The target is a HIT domain-containing protein.

Target sequence: MAIIYETENFILESHEKPEVDRLEGGHIKISPKIGIEDRTKLTPKQAIELMRLTMLAGEAMKTAMGKSGVEIGRINYQDNGNWTPHLHIHLYGRVKDATIQKYGDPIISGHREEYKPLNGEDIENMEKAIDDLLKEEKFSEVNWKLT

Starting antibody Fv, with heavy chain (HC) and light chain (LC) each numbered sequentially: VH: QVQLQQSGADLVRPGASVKLSCTASGFIFTDYYIHWVKQRPEQGLEWIGRIDTENGNAKYAPKFQDKATLTADTSSNTAYLQLSSLTSEDTAVYYCGRIRVFDSWGQGTTLTVSS VL: DIVMTQSQKLMSTSVGDRVSITCKASQIVDNYLAWYQQKPGQSPKPLIYLASSRFTGVPDRFTGSGSGTDFTLTINNVQSDDLADYFCLQFVQYPLTFGAGTKLELK

Computed backbone of the complex, before any changes:
Amino acid sequence: MAIIYETENFILESHEKPEVDRLEGGHIKISPKIGIEDRTKLTPKQAIELMRLTMLAGEAMKTAMGKSGVEIGRINYQDNGNWTPHLHIHLYGRVKDATIQKYGDPIISGHREEYKPLNGEDIENMEKAIDDLLKEEKFSEVNWKLT
Amino acid sequence: QVQLQQSGADLVRPGASVKLSCTASGFIFTDYYIHWVKQRPEQGLEWIGRIDTENGNAKYAPKFQDKATLTADTSSNTAYLQLSSLTSEDTAVYYCGRIRVFDSWGQGTTLTVSS
Amino acid sequence: DIVMTQSQKLMSTSVGDRVSITCKASQIVDNYLAWYQQKPGQSPKPLIYLASSRFTGVPDRFTGSGSGTDFTLTINNVQSDDLADYFCLQFVQYPLTFGAGTKLELK
């Protein structure tokens, strides 16, 4: 498991048992540092922090995987939570060339042993993409009122 | 049902260009890449390239970079393979397929390049 | 480019036999390997993806095995309808590359 980035209340990490293979787009997740039942229990400040982090992570994932030749067509965001008693946000890369998790079909839940997580280069590219995005006005903490 | 219907057999002269078609049905055309392969009896199957049918972005095998041009028309759900400066080496059966694992294949188009 | 080698170009068999067709990659392709069947005058038919997973409608007498660089398609209880060309594909990276094929014919 690799931590890619963290904020005051949340952690972005590569999923160690992905539901989407890295060649098919990959799977990362955002988790609260302290258990939160679901999105209805977020404070307003935490909700703003989380939304900013989802946008940052999604854009970085497209950039990072694109450097490895994995052209993400869309990010799917999912926070069902039926399996654990606290908030998780899954980000699934969706690729139009995917074999198993076909772009035109809904994600089928469940890890298969043949699925590969993001590799070391993918994670490094994620970290670099996030650093670059954080320099942009769009993602500044002042613009998001997180000071 | 997923179908890829290719254009009919073609006979062309050396030096000409040709445009082969692959019309999709049974799936959302812009949701999938279309790949193209060339088949000759002694050379087997060779990957030409693939196209993102939504935005027209294509990738090519290096040996086809200067030979092939891939395009797509979303209004007709049709992908095209254009081959330029034809020689006898271009005589082959050409297939389109859906996604890199080719879960569906067109029926093939026989191209003959002859004087 | 990843070279896919099928060392047997022609294999003779009898109905009811067990046949193994091999495919070797010039570098590691993990499990990103597929198998196809092609009969004369027809387009290829998909058999196996991810080294061992059957496409929908493929009989269970077709099995794929292997990982990394060495792969095998096994046909148990060969039927007359199984007489065809068989070839592998690596789909881990561009350019996609195919084996030259193995023709299965009746003894």
């Amino acid at each position: 498991m690799a931590i890619i980035y963290e904020t005051e209340n949340f952690i972005l990490e590569s999923h160690e048992k992905p539901e989407v293979d890295r060649l098919e787009g990959g799977h990362i997740k955002i988790s609260p540092k302290i258990g939160i039942e679901d999105r209805t229990k977020l404070t307003p400040k935490q909700a703003i922090e989380l939304m900013r982090l989802t946008m940052l992570a999604g854009e970085a994932m497209k950039t990072a995987m694109g450097k490895s030749g994995v052209e993400i067509g869309r990010i799917n965001y999912q926070d069902n939570g039926n399996w654990t008693p606290h908030l998780h946000i899954h980000l699934y890369g969706r690729v139009k060339d995917a074999t198993i998790q076909k772009y035109g079909d809904p994600i089928i839940s469940g890890h298969r042993e043949e699925y590969k997580p993001l590799n070391g280069e993918d994670i490094e590219n994620m970290e670099k993409a996030i650093d670059d995005l954080l320099k942009e006005e769009k993602f500044s903490e002042v613009n998001w009122k997180l000071t | 049902q997923v179908q890829l219907q290719q254009s009919g057999a073609d006979l062309v002269r050396p030096g000409a260009s040709v445009k082969l078609s692959c019309t999709a049905s049974g799936f959302i055309f812009t949701d999938y890449y279309i790949h193209w392969v060339k088949q000759r009896p002694e050379q087997g199957l060779e990957w030409i390239g693939r196209i993102d049918t939504e935005n027209g972005n294509a990738k090519y095998a290096p040996k086809f970079q200067d030979k092939a041009t891939l395009t797509a028309d979303t209004s007709s759900n049709t992908a095209y393979l254009q081959l330029s400066s034809l020689t006898s080496e271009d005589t082959a059966v050409y297939y389109c397929g859906r996604i890199r694992v080719f879960d569906s294949w067109g029926q093939g188009t026989t191209l003959t390049v002859s004087s | 480019d990843i070279v896919m080698t099928q060392s047997q170009k022609l294999m003779s068999t009898s109905v009811g036999d067990r046949v193994s067709i091999t495919c070797k990659a010039s570098q590691i392709v993990d499990n990103y390997l597929a198998w196809y069947q092609q009969k004369p005058g027809q387009s290829p038919k998909p058999l196996i993806y991810l080294a061992s997973s059957r496409f929908t409608g493929v009989p269970d007498r077709f099995t794929g095995s292997g990982s990394g660089t060495d792969f095998t398609l096994t046909i148990n209880n060969v039927q007359s309808d199984d007489l065809a060309d068989y070839f592998c594909l690596q789909f881990v990276q561009y350019p996609l590359t195919f084996g030259a094929g193995t023709k299965l014919e009746l003894k």

All structures and outcomes here come from prediction, and no affinity has been measured.

## Mutant 1: HC 52 and 99

HC Asp52Phe with HC Ile99Leu is a far poorer predicted binder than the starting design, which remains the template (the best design so far). Asp52, in CDR-H2, forms a salt bridge with target Lys96 that phenylalanine cannot make, while Ile99, in CDR-H3, rests against target Asp97. The mutant cannot be placed reliably on the target. The missing charge is a plausible cause, though the two mutations are not tested separately.

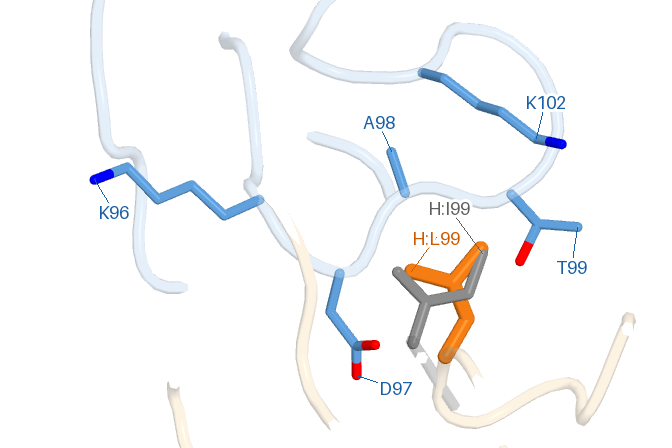
HC Ile99Leu near target Lys96, Asp97 and Thr99, with the old side chain gray, the new one orange and target residues blue. Dashes in these pictures mark polar contacts in a single prediction; the discussion ignores those that don't recur across predictions.

## Mutant 2: LC 50 and 91

Computed binding goes down sharply with LC Leu50Phe and LC Phe91Thr. In the template, Leu50 of CDR-L2 lies against target Ile100, and Phe91 of CDR-L3 grazes target Leu23. No dependable binding mode emerges, so crowding at 50 and the loss of a ring at 91 are only possible explanations.

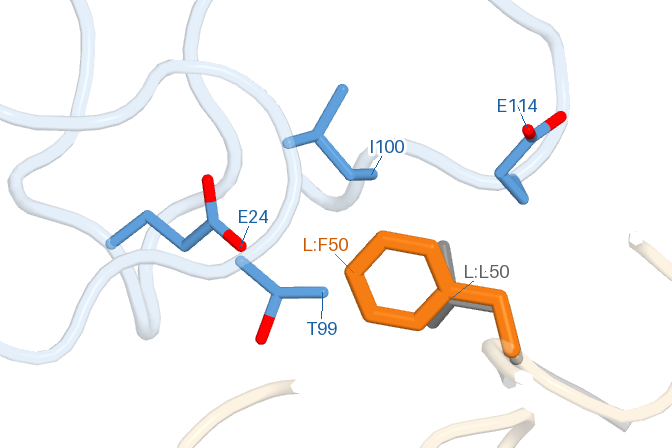
LC Leu50Phe, overlaid on the template pose, with target Thr99, Ile100 and Glu114.

## Mutant 3: HC 31 and 32

The CDR-H1 pair HC Asp31Tyr and HC Tyr32Thr scores above the template and replaces it. Tyr31 meets target Tyr103 and Gly104, as the aspartate did, but a ring may suit that uncharged surface better. Thr32 gives up the old tyrosine's contact with target Lys102 and only brushes target Lys96. Elsewhere, HC Arg100 gains packing against target Leu23, and HC Thr30 loses a backbone hydrogen bond to Lys96. The credit belongs to the pair.

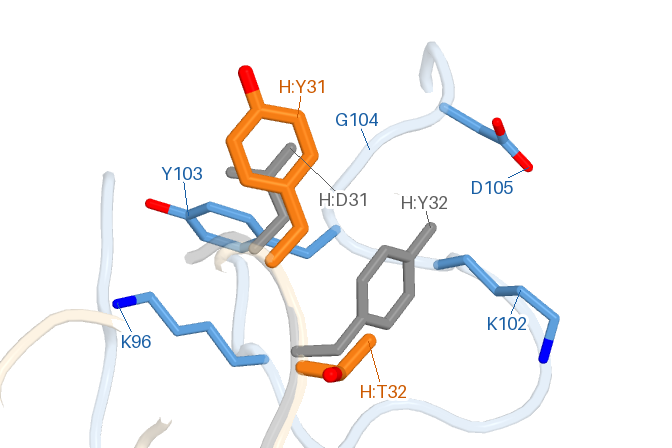
HC Asp31Tyr and Tyr32Thr with target Lys96, Lys102, Tyr103 and Gly104.

## Mutant 4: HC 103 and LC 49

Combining HC Asp103Tyr with LC Tyr49Phe is computed to be highly unfavorable. The CDR-H3 aspartate forms a salt bridge with target Lys102, whereas the new tyrosine hardly reaches it. At framework position 49, phenylalanine keeps the packing against target Thr99 and Ile100 but lacks a hydroxyl. The broken bridge is the most visible change, although the added bulk or the missing hydroxyl could also be responsible.

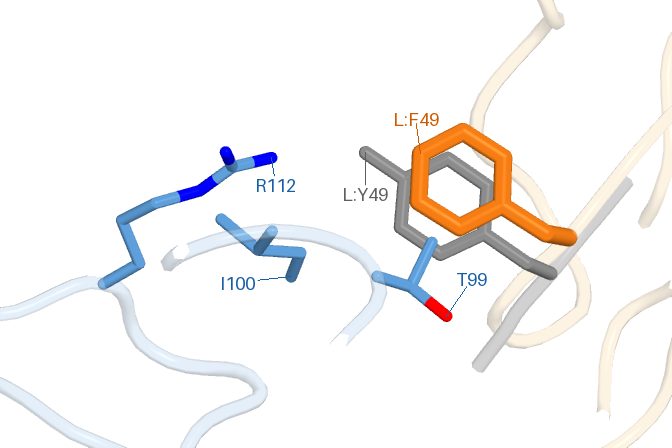
LC Tyr49Phe with target Thr99, Ile100 and Arg112.

## Mutant 5: HC 50 and 98

HC Arg50Thr plus HC Arg98Lys scores far below the template. Arg50, in CDR-H2, pairs with target Glu71, a job for which threonine has neither the charge nor the length. Arg98, in CDR-H3, sits near the similarly charged target Lys102, and lysine keeps that charge. The mutant's position is uncertain, but losing the Glu71 salt bridge seems the likelier cause.

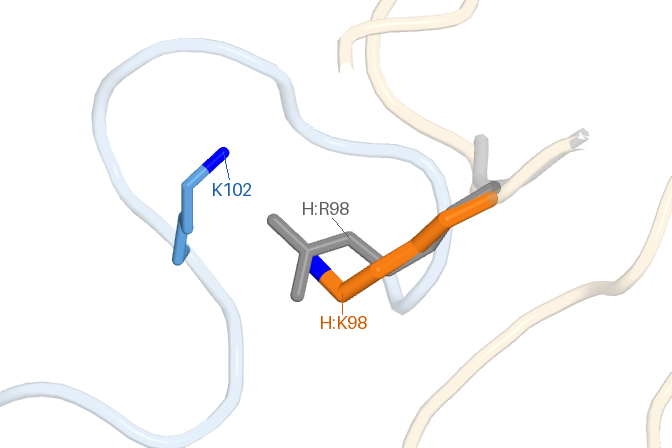
HC Arg98Lys, overlaid on the template pose, with target Lys102.

## Mutant 6: HC 30 and LC 32

HC Thr30Lys together with LC Tyr32Phe is predicted to be very harmful. Thr30 lies just within reach of target Lys96, so a lysine there could bring like charges together. LC Tyr32, in CDR-L1, packs against target Asp21 and Leu23 and hydrogen-bonds to Asp21, a bond the phenylalanine side chain cannot supply. The modelled complex is too uncertain to show which matters.

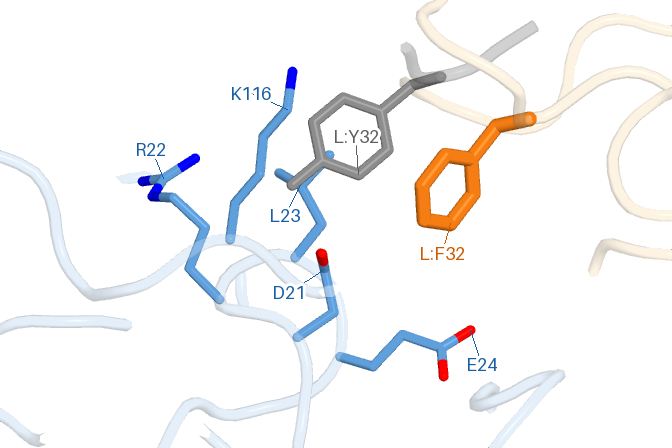
LC Tyr32Phe with target Asp21, Arg22 and Leu23.

## Mutant 7: HC 100 and LC 53

With HC Arg100Pro and LC Ser53Asn, computed binding goes down steeply. Arg100, in CDR-H3, holds target Asp97 through a salt bridge, a backbone hydrogen bond and packing, and also leans on target Leu23. Proline removes both the charge and the backbone NH. The CDR-L2 mutation may also disturb Ser53's hydrogen bond to target Glu114. No reliable complex is available to confirm either effect.

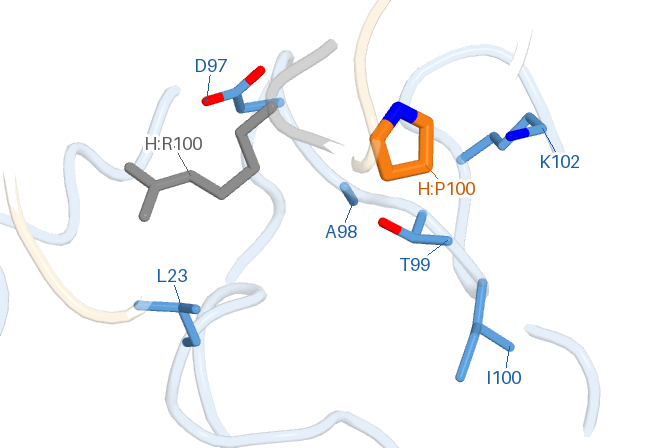
HC Arg100Pro, overlaid on the template pose, with target Leu23, Asp97 and Thr99.

## Mutant 8: HC 31 and 100

The mutant carrying HC Tyr31Glu and HC Arg100Glu is a much poorer predicted binder. It has no well-defined placement on the target. In the template's arrangement, Glu100 would face target Asp97, presumably turning attraction into repulsion, and Glu31 would replace the ring lying against target Tyr103 and Gly104.

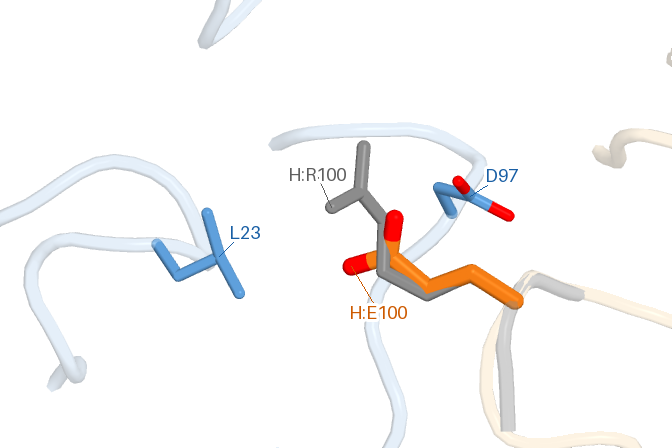
HC Arg100Glu, overlaid on the template pose, with target Leu23 and Asp97.

## Mutant 9: HC 33 and LC 92

HC Tyr33Arg and LC Val92His are computed to be strongly unfavorable together. Tyr33, in CDR-H1, hydrogen-bonds to target Glu71 and packs against target Lys96 and Asp97. Arginine makes salt bridges to both acids but loses the Lys96 contact, and HC Arg100 comes away from target Leu23. In CDR-L3, His92 only skims Leu23, as valine did. The new bridges do not ensure a gain, perhaps because the ring's fit matters more among so many positive side chains.

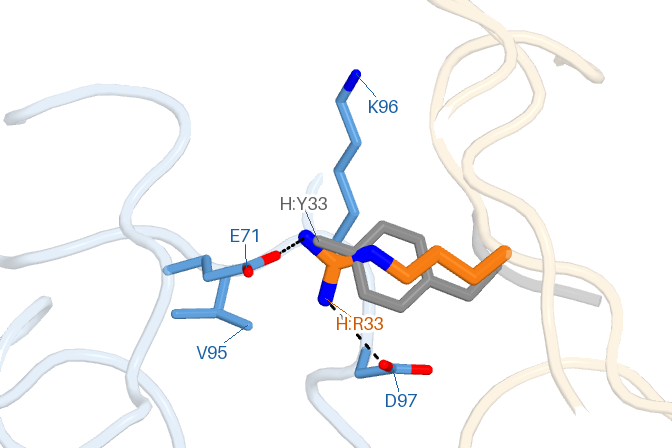
HC Tyr33Arg with target Glu71, Lys96 and Asp97.

## Mutant 10: HC 99 and LC 94

Pairing HC Ile99Arg with LC Tyr94Ser is predicted to be harmful. Ile99 contacts target Asp97 and Thr99. Arginine keeps Asp97 and hydrogen-bonds to the backbone of target Ala98, but leaves Thr99 and presses its charge against target Lys102, which loses its salt bridge to HC Asp103. In CDR-L3, serine drops Tyr94's hydrogen bond to Asp97 and finds no lasting partner. Repulsion from Lys102 may contribute, but is not isolated.

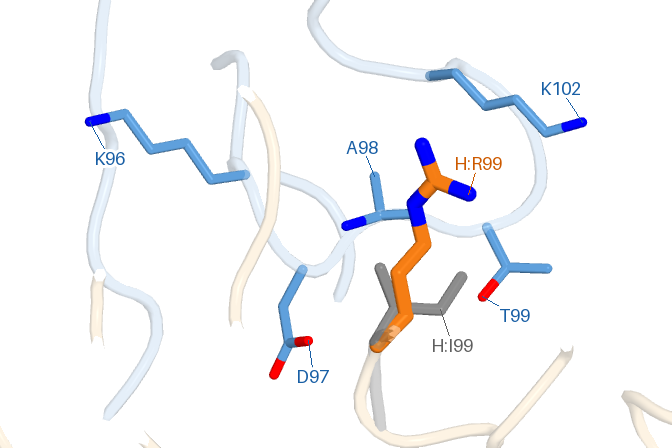
HC Ile99Arg with target Asp97, Ala98, Thr99 and Lys102.

## Mutant 11: HC 31 and 100

HC Tyr31Ser with HC Arg100Met scores far below the template and yields no trustworthy complex. Serine offers little surface to target Tyr103 and Gly104. Methionine retains much of arginine's reach but cannot form a salt bridge with target Asp97. Proline, glutamate and methionine all fare badly at 100, suggesting that the positive charge matters, although each comes with a second mutation.

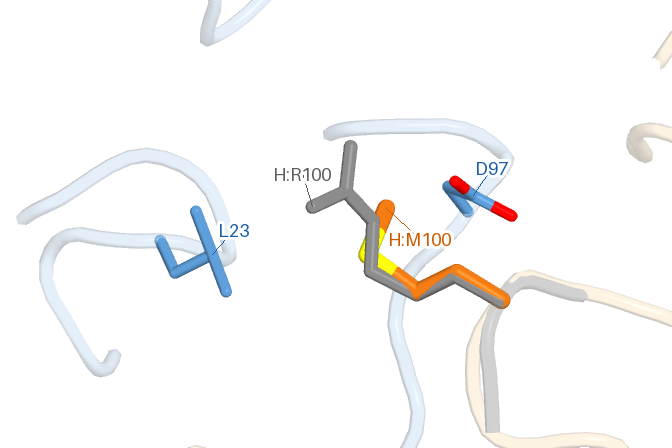
HC Arg100Met, overlaid on the template pose, with target Leu23 and Asp97.

## Mutant 12: HC 99 and LC 91

Computed binding goes up with HC Ile99Tyr and LC Phe91Tyr, and this mutant becomes the template. Where isoleucine reached target Asp97 and Thr99, tyrosine also covers target Lys96, Ala98 and Lys102. A broad, neutral ring plausibly suits this loop because it can lie against lysines without repelling them. LC Tyr91 keeps the phenylalanine's contact with target Leu23, so position 99 is the likelier, though unproven, source of the gain.

HC Asp103 trades its Lys102 salt bridge for packing against Thr99, LC Tyr49 leaves Thr99, and LC Tyr94 loses its hydrogen bond to Asp97. Neither polar link therefore seems indispensable, so their loss may not be what drives mutants 4 and 10.

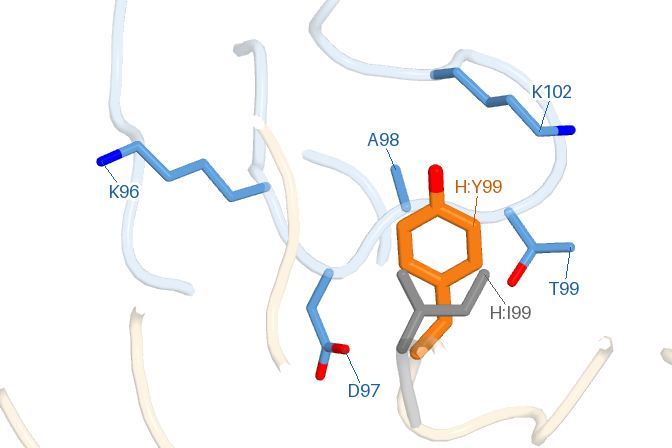
HC Ile99Tyr with target Lys96, Asp97, Ala98, Thr99 and Lys102.

## Mutant 13: HC 35 and LC 31

HC His35Lys plus LC Asn31Lys makes a far poorer predicted binder. In CDR-H1, Lys35 turns histidine's hydrogen bond with target Asp97 into a salt bridge. In CDR-L1, Lys31 abandons asparagine's hydrogen bond to the backbone of target Glu114 and lies against target Lys116. CDR-H3 gains backbone hydrogen bonds to Asp97 and target Thr99, but HC Tyr99 loses its packing against Asp97, and HC Arg100 its packing against target Leu23. Disturbed packing and extra positive charge may outweigh the new bonds.

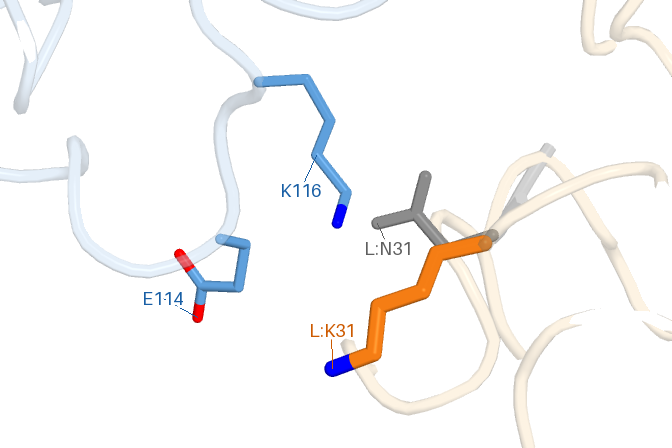
LC Asn31Lys with target Glu114 and Lys116.

## Mutant 14: HC 31 and 99

The combination of HC Tyr31Asn and HC Tyr99Gln scores below the template. Asn31 keeps target Tyr103 but loses target Gly104. Gln99 hydrogen-bonds to the backbone of target Lys96 and Ala98, yet its packing shrinks to target Asp97 and Ala98. HC Asp103 adds a hydrogen bond to target Thr99. These bonds apparently do not make up for removing both rings.

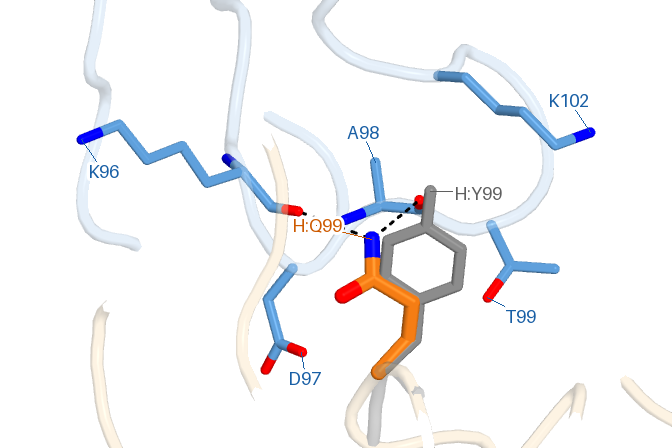
HC Tyr99Gln with target Lys96, Asp97, Ala98, Thr99 and Lys102.

## The resulting design

Mutant 12 is the best overall, carrying HC Asp31Tyr, HC Tyr32Thr, HC Ile99Tyr and LC Phe91Tyr. It is a far better predicted binder than the starting design, and its interface is modelled with confidence.

Final sequence: VH: QVQLQQSGADLVRPGASVKLSCTASGFIFTYTYIHWVKQRPEQGLEWIGRIDTENGNAKYAPKFQDKATLTADTSSNTAYLQLSSLTSEDTAVYYCGRYRVFDSWGQGTTLTVSS VL: DIVMTQSQKLMSTSVGDRVSITCKASQIVDNYLAWYQQKPGQSPKPLIYLASSRFTGVPDRFTGSGSGTDFTLTINNVQSDDLADYFCLQYVQYPLTFGAGTKLELK

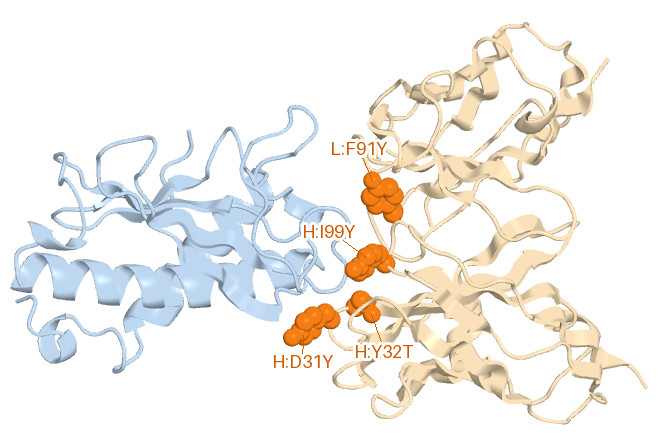
The whole final complex, with the target pale blue, the binder pale orange and side chains that differ from the start as orange spheres.

## What the predictions favor

Because every mutant changes two residues, preferences at single positions are inferences. The predictions favor matched charges around the target's Lys96–Gly104 loop and Glu71. Target Asp97 takes an arginine at HC 100 and a hydrogen bond from HC His35. Target Lys96 pairs with the acids HC Asp52 and Glu54, and target Glu71 with the bases HC Arg50 and Lys59.

Around these, tyrosines are favored: HC 99 and 33 against the loop, HC 31 against target Tyr103 and Gly104, and LC 32 and 91 against target Leu23. LC Tyr49 and Leu50 cover target Ile100. Neutral polar groups supply hydrogen bonds, from LC Tyr32 to target Asp21, LC Tyr49 to target Arg112, and LC Asn31 and Ser53 to target Glu114.

The predictions disfavor removing the charge at HC 50, 52 or 100, adding positive charge beside target Lys96, Lys102 or Lys116, and trading well-fitted rings for extra salt bridges or hydrogen bonds.